Client: My target is the macro domain-containing protein SCO6450, and I have a 74-residue minibinder for it.

The target sequence, which may be one domain of the protein, is: MTGITLVQGDITRQSADAIVNAANSSLLGGGGVDGAIHRRGGPAILAECRRLRAGHLGKGLPTGRAVATTAGDLDARWVIHTVGPVWSATEDRSGLLASCYRESLRTADELGARTVAFPAISTGVYRWPMDDAARIAVETVATTKTSVTEIRFVLFDARAYEAFAARLG

The starting binder is: ERITRAEYYRQAARLHEEAVEKLDRAAVERFVRENLPDPERFREFMRAYDAGDRFQKLNNVANLIDAVLTERLR

Predicted structure:
């Protein structure tokens, strides 16, 4: 039985088998969670991302997809990088956001990960409204078949935490 | 010019509506040239933009908007 848990805190300080990164398509780092993961995790993560970009991900990681790397110095075995969609008021891209969670869990299963920590995907630079992002995240993980035993949402601030809590209640 | 966090969000929303949602290449190129005047960085950005699929293009511009506005938060 998969437990869904909620934490307000810094995802880079979590202990889990896999930590999910809200990455950009380049895989070469960015701001927010992505920057924090690379800073705390050390250079091995970026080195592996560069190898992926030199190989089959030469055009970058497509939106809604996921790929794993070493977690470097993080207290995890893997980082799972996923690229969320940019919010649009005129086009429904919810399927791509849901795909981030589904593909990350699929990747976790392939790795044998039992615990996975997620940030709120697309709610920063990509401007997805927090309440809707929480709805999609919770609904998707609740309906995805997986061998993962703990799915942990790690939310940076109280606003995000409360939005996710409302969807778990 | 320095901006507040609130102004950051207002300007980000406007730039997203104007440049990101429409995927107007001419508007994107103009925005990029104004904010990455170094010719090498401009060409590198546009090459990556042109190579990406529709959603990757949106991500690339969104990330540049953030970088530009974040620089002004001080």
């Amino acid at each position: 039985m998969t437990g869904i848990t909620l934490v307000q805190g810094d995802i880079t300080r979590q202990s889990a088998d896999a930590i999910v990164n809200a990455a950009n398509s380049s895989l070469l780092g960015g701001g927010g969670v992505d920057g924090a993961i690379h800073r705390r995790g050390g250079p091995a993560i970026l080195a592996e991302c560069r190898r992926l970009r030199a190989g089959h991900l030469g055009k970058g990681l497509p939106t809604g997809r996921a790929v794993a790397t070493t977690a470097g110095d993080l207290d995890a075995r893997w980082v799972i990088h996923t690229v969320g969609p940019v919010w649009s008021a005129t086009e429904d891209r919810s399927g791509l956001l849901a795909s981030c969670y589904r593909e990350s869990l699929r990747t976790a299963d392939e790795l044998g990960a039992r615990t996975v920590a997620f940030p709120a995907i697309s709610t920063g630079v990509y401007r997805w409204p927090m309440d809707d992002a929480a709805r999609i995240a919770v609904e998707t993980v609740a309906t995805t078949k997986t061998s993962v035993t703990e799915i942990r949402f790690v939310l940076f601030d109280a606003r995000a935490y409360e939005a996710f809590a409302a969807r778990l209640g | 010019e320095r901006i507040t966090r609130a102004e950051y969000y207002r300007q980000a929303a406007r730039l997203h509506e104007e440049a990101v949602e429409k995927l107007d290449r001419a508007a994107v190129e103009r925005f990029v040239r104004e904010n990455l005047p170094d010719p090498e960085r401009f060409r590198e950005f546009m090459r990556a933009y042109d190579a990406g699929d529709r959603f990757q293009k949106l991500n690339n511009v969104a990330n540049l908007i953030d970088a530009v506005l974040t620089e002004r938060l001080r």

What does the site look like?

Consultant: It is mostly loops, including the target's stretches around Ser25, Lys59 to Thr63, Gly84 to Arg93, and Val125 to Arg127. The binder faces them mainly with its fourth helix, while its first helix reaches target Arg127. Every structure and binding effect we discuss is a computed prediction, and none has been measured.

Client: Explain what leucine in place of the binder's Ala62 does to binding.

Consultant: It is predicted to impair binding severely. Ala62, on the fourth helix, rests against target Tyr126, and with leucine the binder has no reliable placement on the target. I infer that there is room beside that ring for a methyl group but not for a much larger side chain. The starting design remains the current lead.

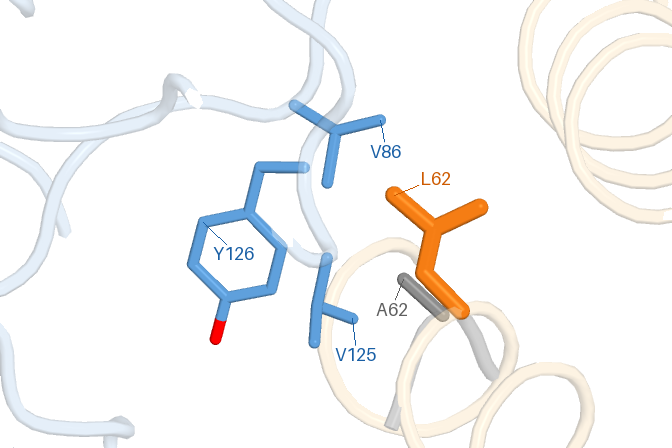
Leucine in place of Ala62, overlaid on the earlier pose near target Val86, Val125 and Tyr126, with the old side chain gray, the new one orange and target residues blue. Throughout, dashed lines are the polar contacts of just the one model drawn; the description keeps to bonds found in a majority of the models.

Client: Isoleucine in place of Gln56: good idea or bad idea for binding?

Consultant: Neither, really. Predicted binding holds about steady, so the current lead stays. Gln56, on the fourth helix, hydrogen-bonds to target Ser25 and the backbone of target Lys59, and lies against Ser25 and Pro62. Isoleucine keeps only the packing against Ser25. Perhaps those hydrogen bonds do little more than repay the cost of taking an amide out of water.

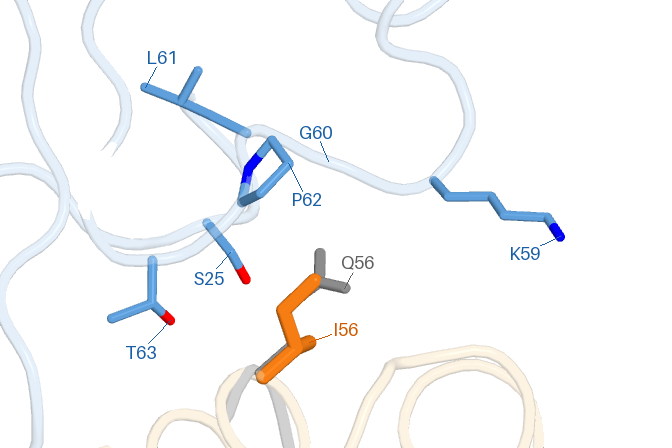
Isoleucine in place of Gln56, with target Ser25, Lys59 and Pro62.

Client: Does alanine in place of Val32 give better affinity than the current lead has?

Consultant: Yes, better predicted affinity, and this variant becomes the current lead. Position 32 is on the second helix, where neither residue makes lasting contact with the target. Elsewhere, binder Ala51 now touches target Lys59. The smaller side chain may let the helices settle differently, but the contacts offer no direct explanation.

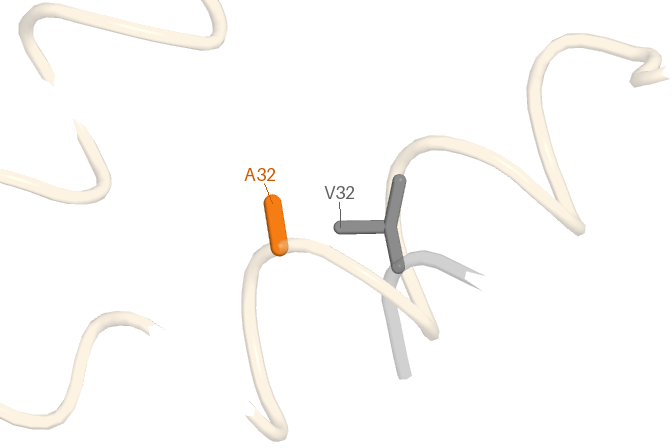
Alanine in place of Val32, with no target residue near enough to show.

Client: Does alanine in place of His16 reduce the binder's affinity?

Consultant: Yes, modelled affinity falls sharply, so the substitution is dropped. His16 reaches from the first helix to lie against target Arg127, and alanine loses that contact. This suggests that the position needs a side chain long enough to span the gap.

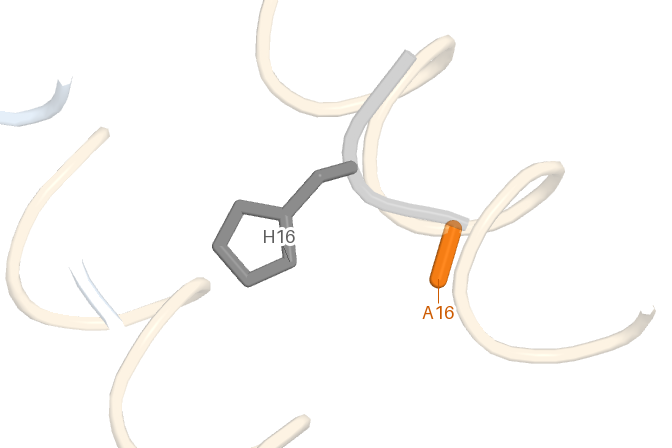
Alanine in place of His16, with the old binder overlaid on the new pose and no target residue near enough to show.

Client: Is the variant with glutamate in place of Tyr9 and alanine in place of Glu71 predicted to bind more strongly?

Consultant: Yes, it is predicted to bind more strongly, and both substitutions join the current lead. Tyr9, on the first helix, has no stable target contact, whereas glutamate forms a salt bridge with the positively charged target Arg127. Position 71, on the fourth helix, has no stable target contact either way. The salt bridge is a plausible cause, but the two effects cannot be separated.

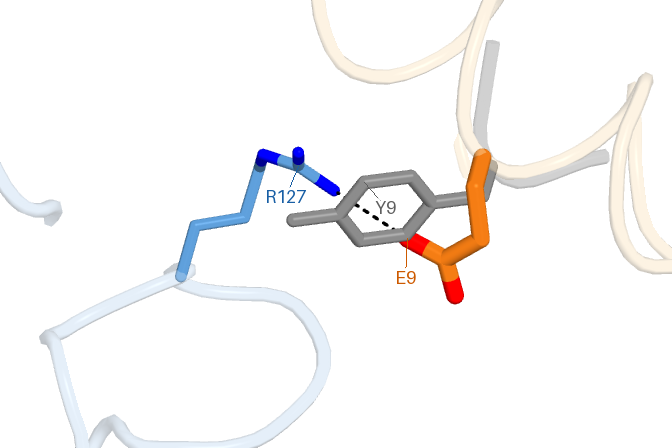
Glutamate in place of Tyr9, with target Arg127.

Client: Explain what serines in place of both Asn59 and Asn63 do to binding.

Consultant: They greatly impair predicted binding, so both asparagines stay on the fourth helix. Asn59 hydrogen-bonds to target Thr63 and the Gly84 backbone, and touches Tyr126. Binder Asn63 lies against target Asn24 and Tyr126 and hydrogen-bonds to the latter.

Ser59 bonds instead to target Tyr126 and the Ser25 backbone, while Ser63 bonds to target Asn24 and loses Tyr126. Binder Glu44 also picks up target Leu28 and Arg50, and binder Asn60 bonds to the backbone of target Ser26. These new contacts apparently cannot replace the network made by the longer amide side chains.

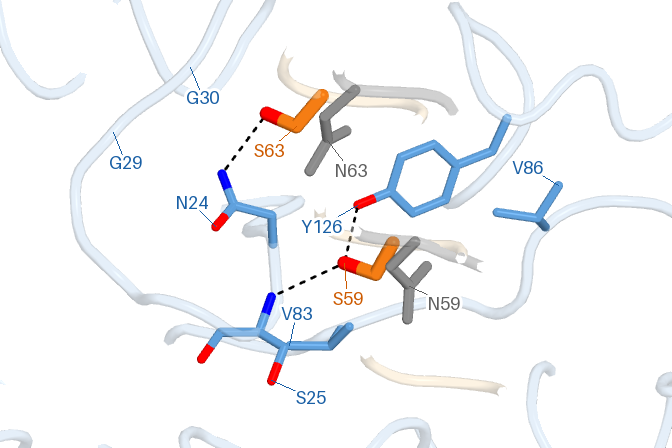
Serines in place of Asn59 and Asn63, with target Asn24, Ser25 and Tyr126.

Client: Glutamate in place of Gln56: good idea or bad idea?

Consultant: Bad idea; computed binding drops steeply, and glutamine stays. Glutamate loses the hydrogen bonds to target Ser25 and Lys59 and only grazes that patch. Since isoleucine also loses them at no evident cost, I suspect the charge. A carboxylate cannot donate a hydrogen bond and is costly to shield from water without a good partner.

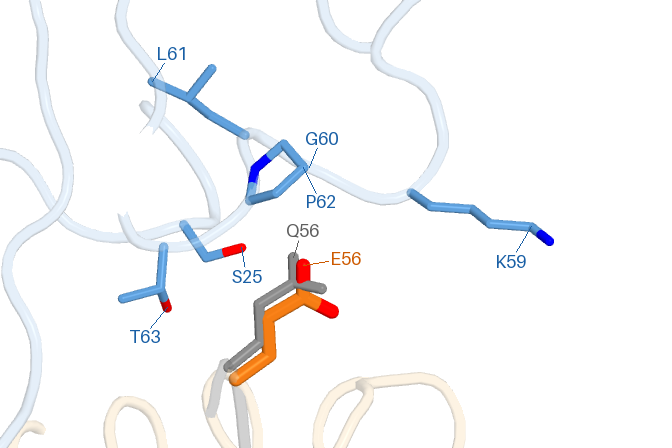
Glutamate in place of Gln56, with target Ser25 and Lys59 through Thr63.

Client: Does phenylalanine in place of His16, together with serine in place of Asn63, give better affinity than the current lead has?

Consultant: No, much poorer predicted affinity, and neither is kept. Phenylalanine touches target Val86 and Arg127, as histidine does in the current lead. Ser63 still touches target Asn24 and hydrogen-bonds to Tyr126, but no longer packs against that tyrosine. Either the lost packing or the loss of polar atoms at binder position 16 could be responsible.

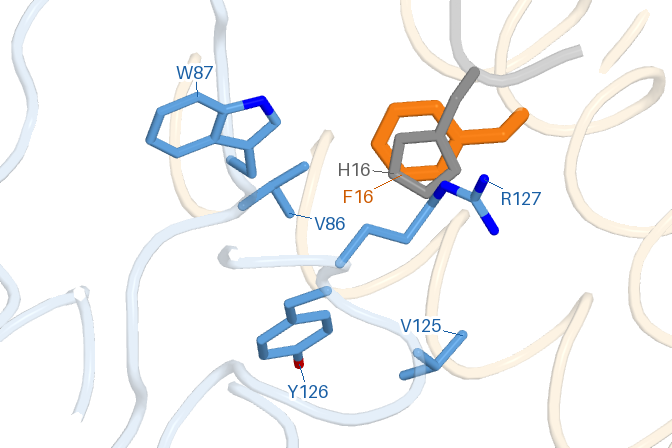
Phenylalanine in place of His16, with target Val86, Tyr126 and Arg127.

Client: Do tyrosine in place of Gln56 and aspartate in place of Leu58 reduce affinity?

Consultant: Yes, affinity is expected to decrease, so the current lead stands. Tyrosine keeps only glutamine's packing against target Ser25. Leu58, on the fourth helix, lies against target Val86; aspartate keeps that contact and adds a salt bridge to target Arg93. A charge beside a nonpolar valine may cost more than the bridge returns, though the bulky tyrosine could also be at fault.

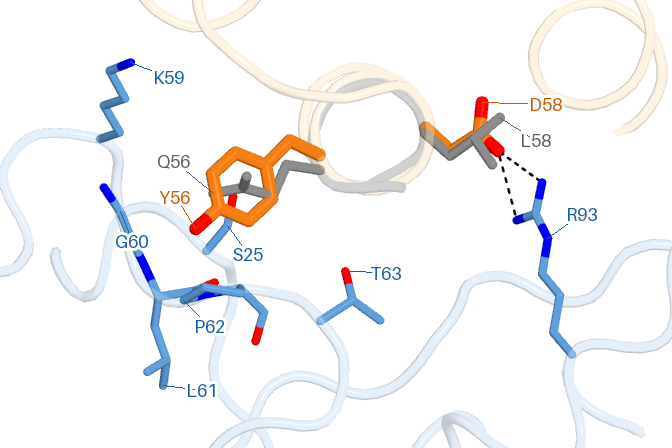
Tyrosine in place of Gln56 and aspartate in place of Leu58, with target Ser25, Pro62 and Arg93.

Client: Is the variant with only serine in place of Asn59 predicted to bind more strongly?

Consultant: No, it is predicted to bind far more weakly, and it is set aside. The hydrogen bonds to target Thr63 and Gly84 disappear, serine merely brushes Val86 and Tyr126, and the binder shifts position. Asparagine seems to anchor the helix by linking separate target loops through an amide that both donates and accepts hydrogen bonds. Serine is probably too short to make the same links.

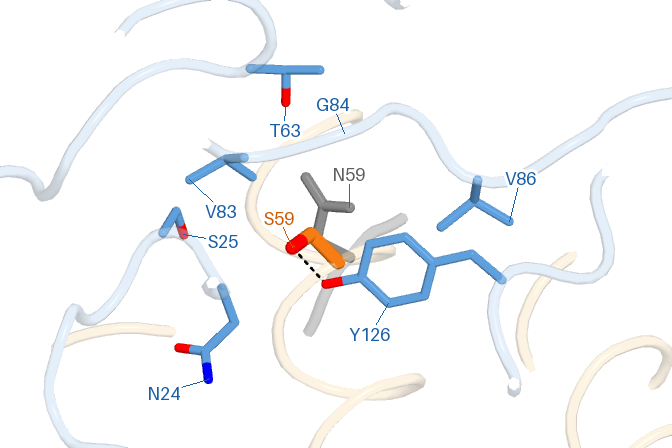
Serine in place of Asn59, with target Thr63, Gly84, Val86 and Tyr126.

Client: Explain what glutamine in place of His16 does to binding.

Consultant: It enhances predicted binding and is carried into the current lead. Glutamine preserves histidine's contacts with target Val86 and Arg127 and adds a hydrogen bond to the backbone of target Tyr126. Its flexible chain probably puts a polar group where the rigid histidine ring cannot, while keeping the reach that alanine lacks.

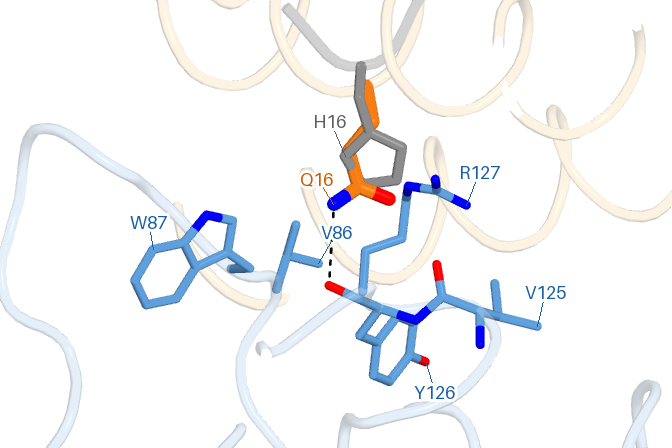
Glutamine in place of His16, with target Val86, Tyr126 and Arg127.

Client: On this new lead, leucine in place of Ala62: good idea or bad idea?

Consultant: Bad idea; modelled binding again drops drastically, so alanine stays. With alanine the helix sits against target Tyr126, and with leucine no trustworthy bound arrangement emerges. The substitutions adopted elsewhere apparently make no extra room here.

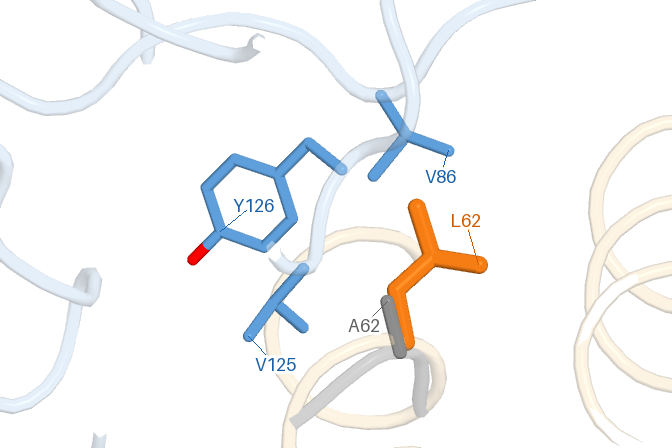
Leucine in place of Ala62, overlaid on the earlier pose beside target Val86, Val125 and Tyr126.

Client: Does isoleucine in place of Leu58 give better affinity than the current lead has?

Consultant: No, poorer computed affinity, and leucine is retained. Both residues touch target Val86, so the contacts don't explain the difference. Isoleucine branches closer to the backbone, which may suit the helix or the valine's surface less well.

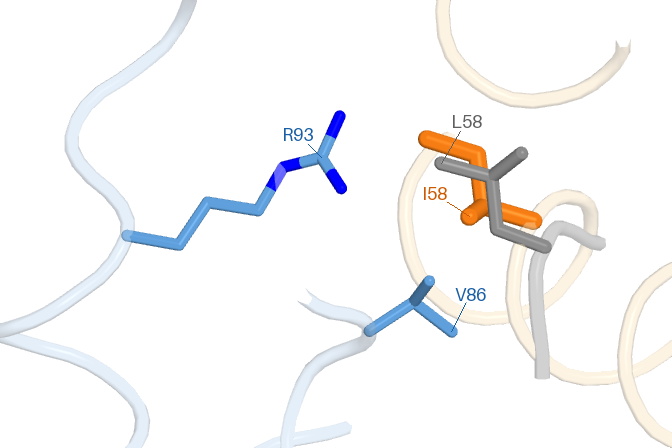
Isoleucine in place of Leu58, with target Val86 and Arg93.

Client: Does glycine in place of Arg54 reduce affinity?

Consultant: No, predicted affinity seems steady, and the current lead keeps its arginine. Arg54, on the fourth helix, forms a salt bridge with target Glu91 but also sits near the like charge of target Arg93. Glycine removes both the attraction and the repulsion, which may roughly cancel. New packing of binder Asn59 against target Val83, and binder Asn63 against target Asn24, could also compensate.

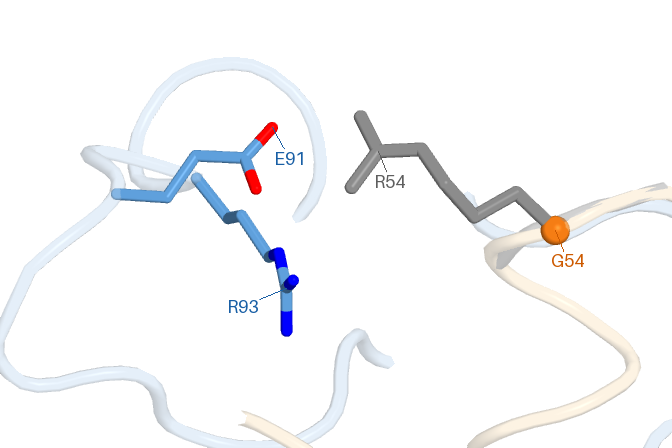
Glycine in place of Arg54, with target Glu91 and Arg93.

Client: Is the variant with leucine in place of Phe55 predicted to bind more strongly?

Consultant: No, the prediction is weaker binding, so phenylalanine stays. From the fourth helix, Phe55 nestles against target Thr63, Arg93 and Leu96. Leucine reaches the same residues, so my inference is that the broad aromatic ring covers this patch more fully.

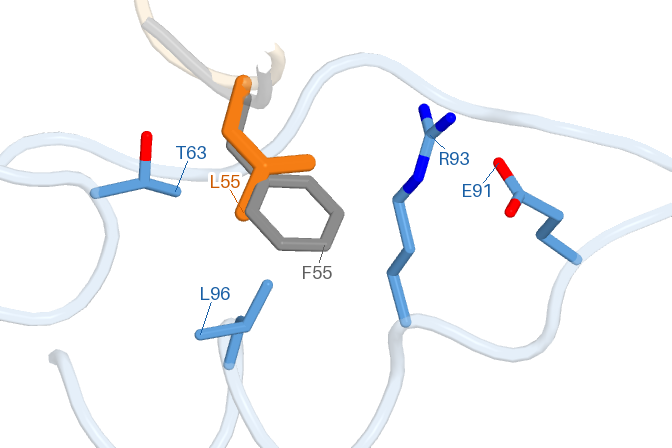
Leucine in place of Phe55, with target Thr63, Arg93 and Leu96.

Client: Explain what histidine in place of Gln16 and isoleucine in place of Gln56 do together.

Consultant: They are predicted to impair binding heavily, so both glutamines remain. Histidine touches target Arg127 but gives up Val86 and the bond to the Tyr126 backbone. Isoleucine lies against target Ser25 and Pro62 without the bonds to Ser25 and Lys59. Isoleucine alongside His16 is tolerated in the starting design, so the size of this loss is not fully explained. The hydrogen bonds from position 56 may matter more in the current lead.

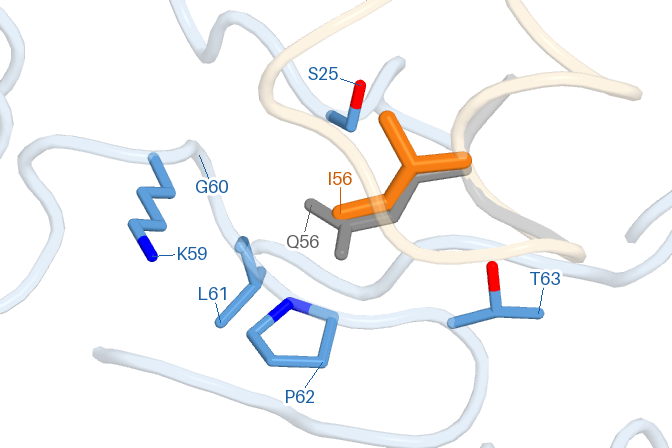
Isoleucine in place of Gln56, with target Ser25, Lys59 and Pro62.

Client: Isoleucine in place of Ala13 with phenylalanine in place of Asp66: good idea or bad idea?

Consultant: Bad idea; expected binding falls a long way, and neither is adopted. Ala13, on the first helix, just skims target Arg127, and Asp66, on the fourth, rests against target Val125. With both enlarged, the binder finds no convincing position on the target. Crowding against that loop is plausible, but I can't assign it to either substitution.

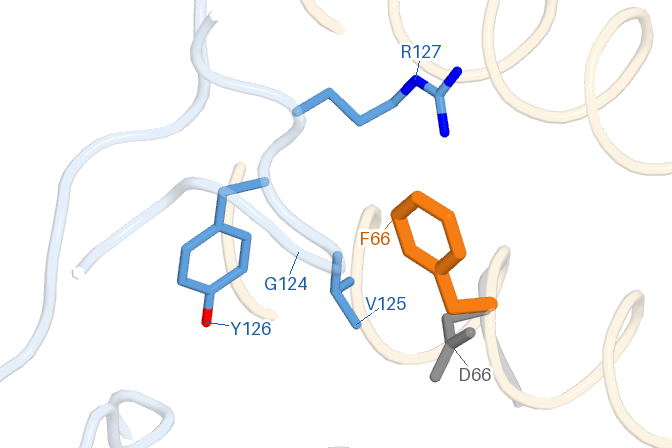
Phenylalanine in place of Asp66, overlaid on the earlier pose near target Gly124 through Arg127.

Client: Which design comes out best overall?

Consultant: The one with glutamate in place of Tyr9, glutamine in place of His16, and alanines in place of Val32 and Glu71. It is predicted to bind far better than the start, with a confidently modelled interface that also brings binder Val20 against target Ser88.

Its sequence is: ERITRAEYERQAARLQEEAVEKLDRAAVERFARENLPDPERFREFMRAYDAGDRFQKLNNVANLIDAVLTARLR

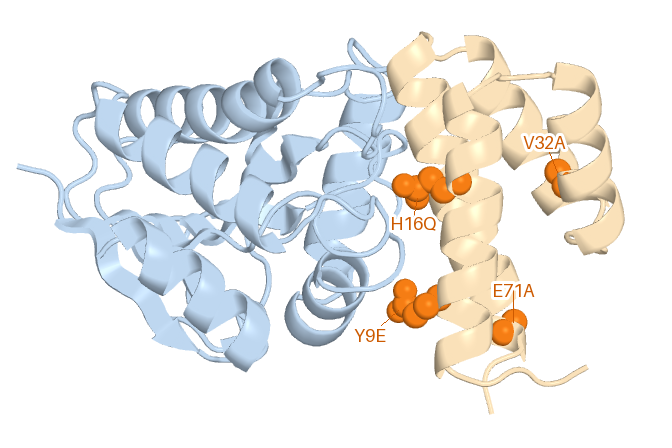
The final complex, with the target pale blue, the binder pale orange and the side chains that differ from the start as orange spheres.

Client: So what does this target want from a binder?

Consultant: The predictions favor a closely fitted fourth helix. That means asparagine at 59 to link target Thr63 and Gly84, a small alanine at 62 against target Tyr126, an aromatic ring at 55 against target Thr63, Arg93 and Leu96, and leucine at 58 against target Val86. Asparagine at 63 also looks worth keeping, though it is only changed alongside other substitutions.

On the first helix, they favor glutamine at 16 to reach the backbone of target Tyr126, and possibly glutamate at 9 to pair with target Arg127, although that gain comes together with alanine at 71. Alanine at 32 helps from outside the interface. Position 54 can do without its salt bridge, and position 56 accepts glutamine or, at least in the starting design, isoleucine.

The predictions argue against bulk at 62, shorter side chains at 16 or 59, a negative charge at 56, and enlarging 13 and 66 together. At 55 and 58, even similar hydrophobic replacements weaken predicted binding, so the side chains there need the right shape as well as a nonpolar surface.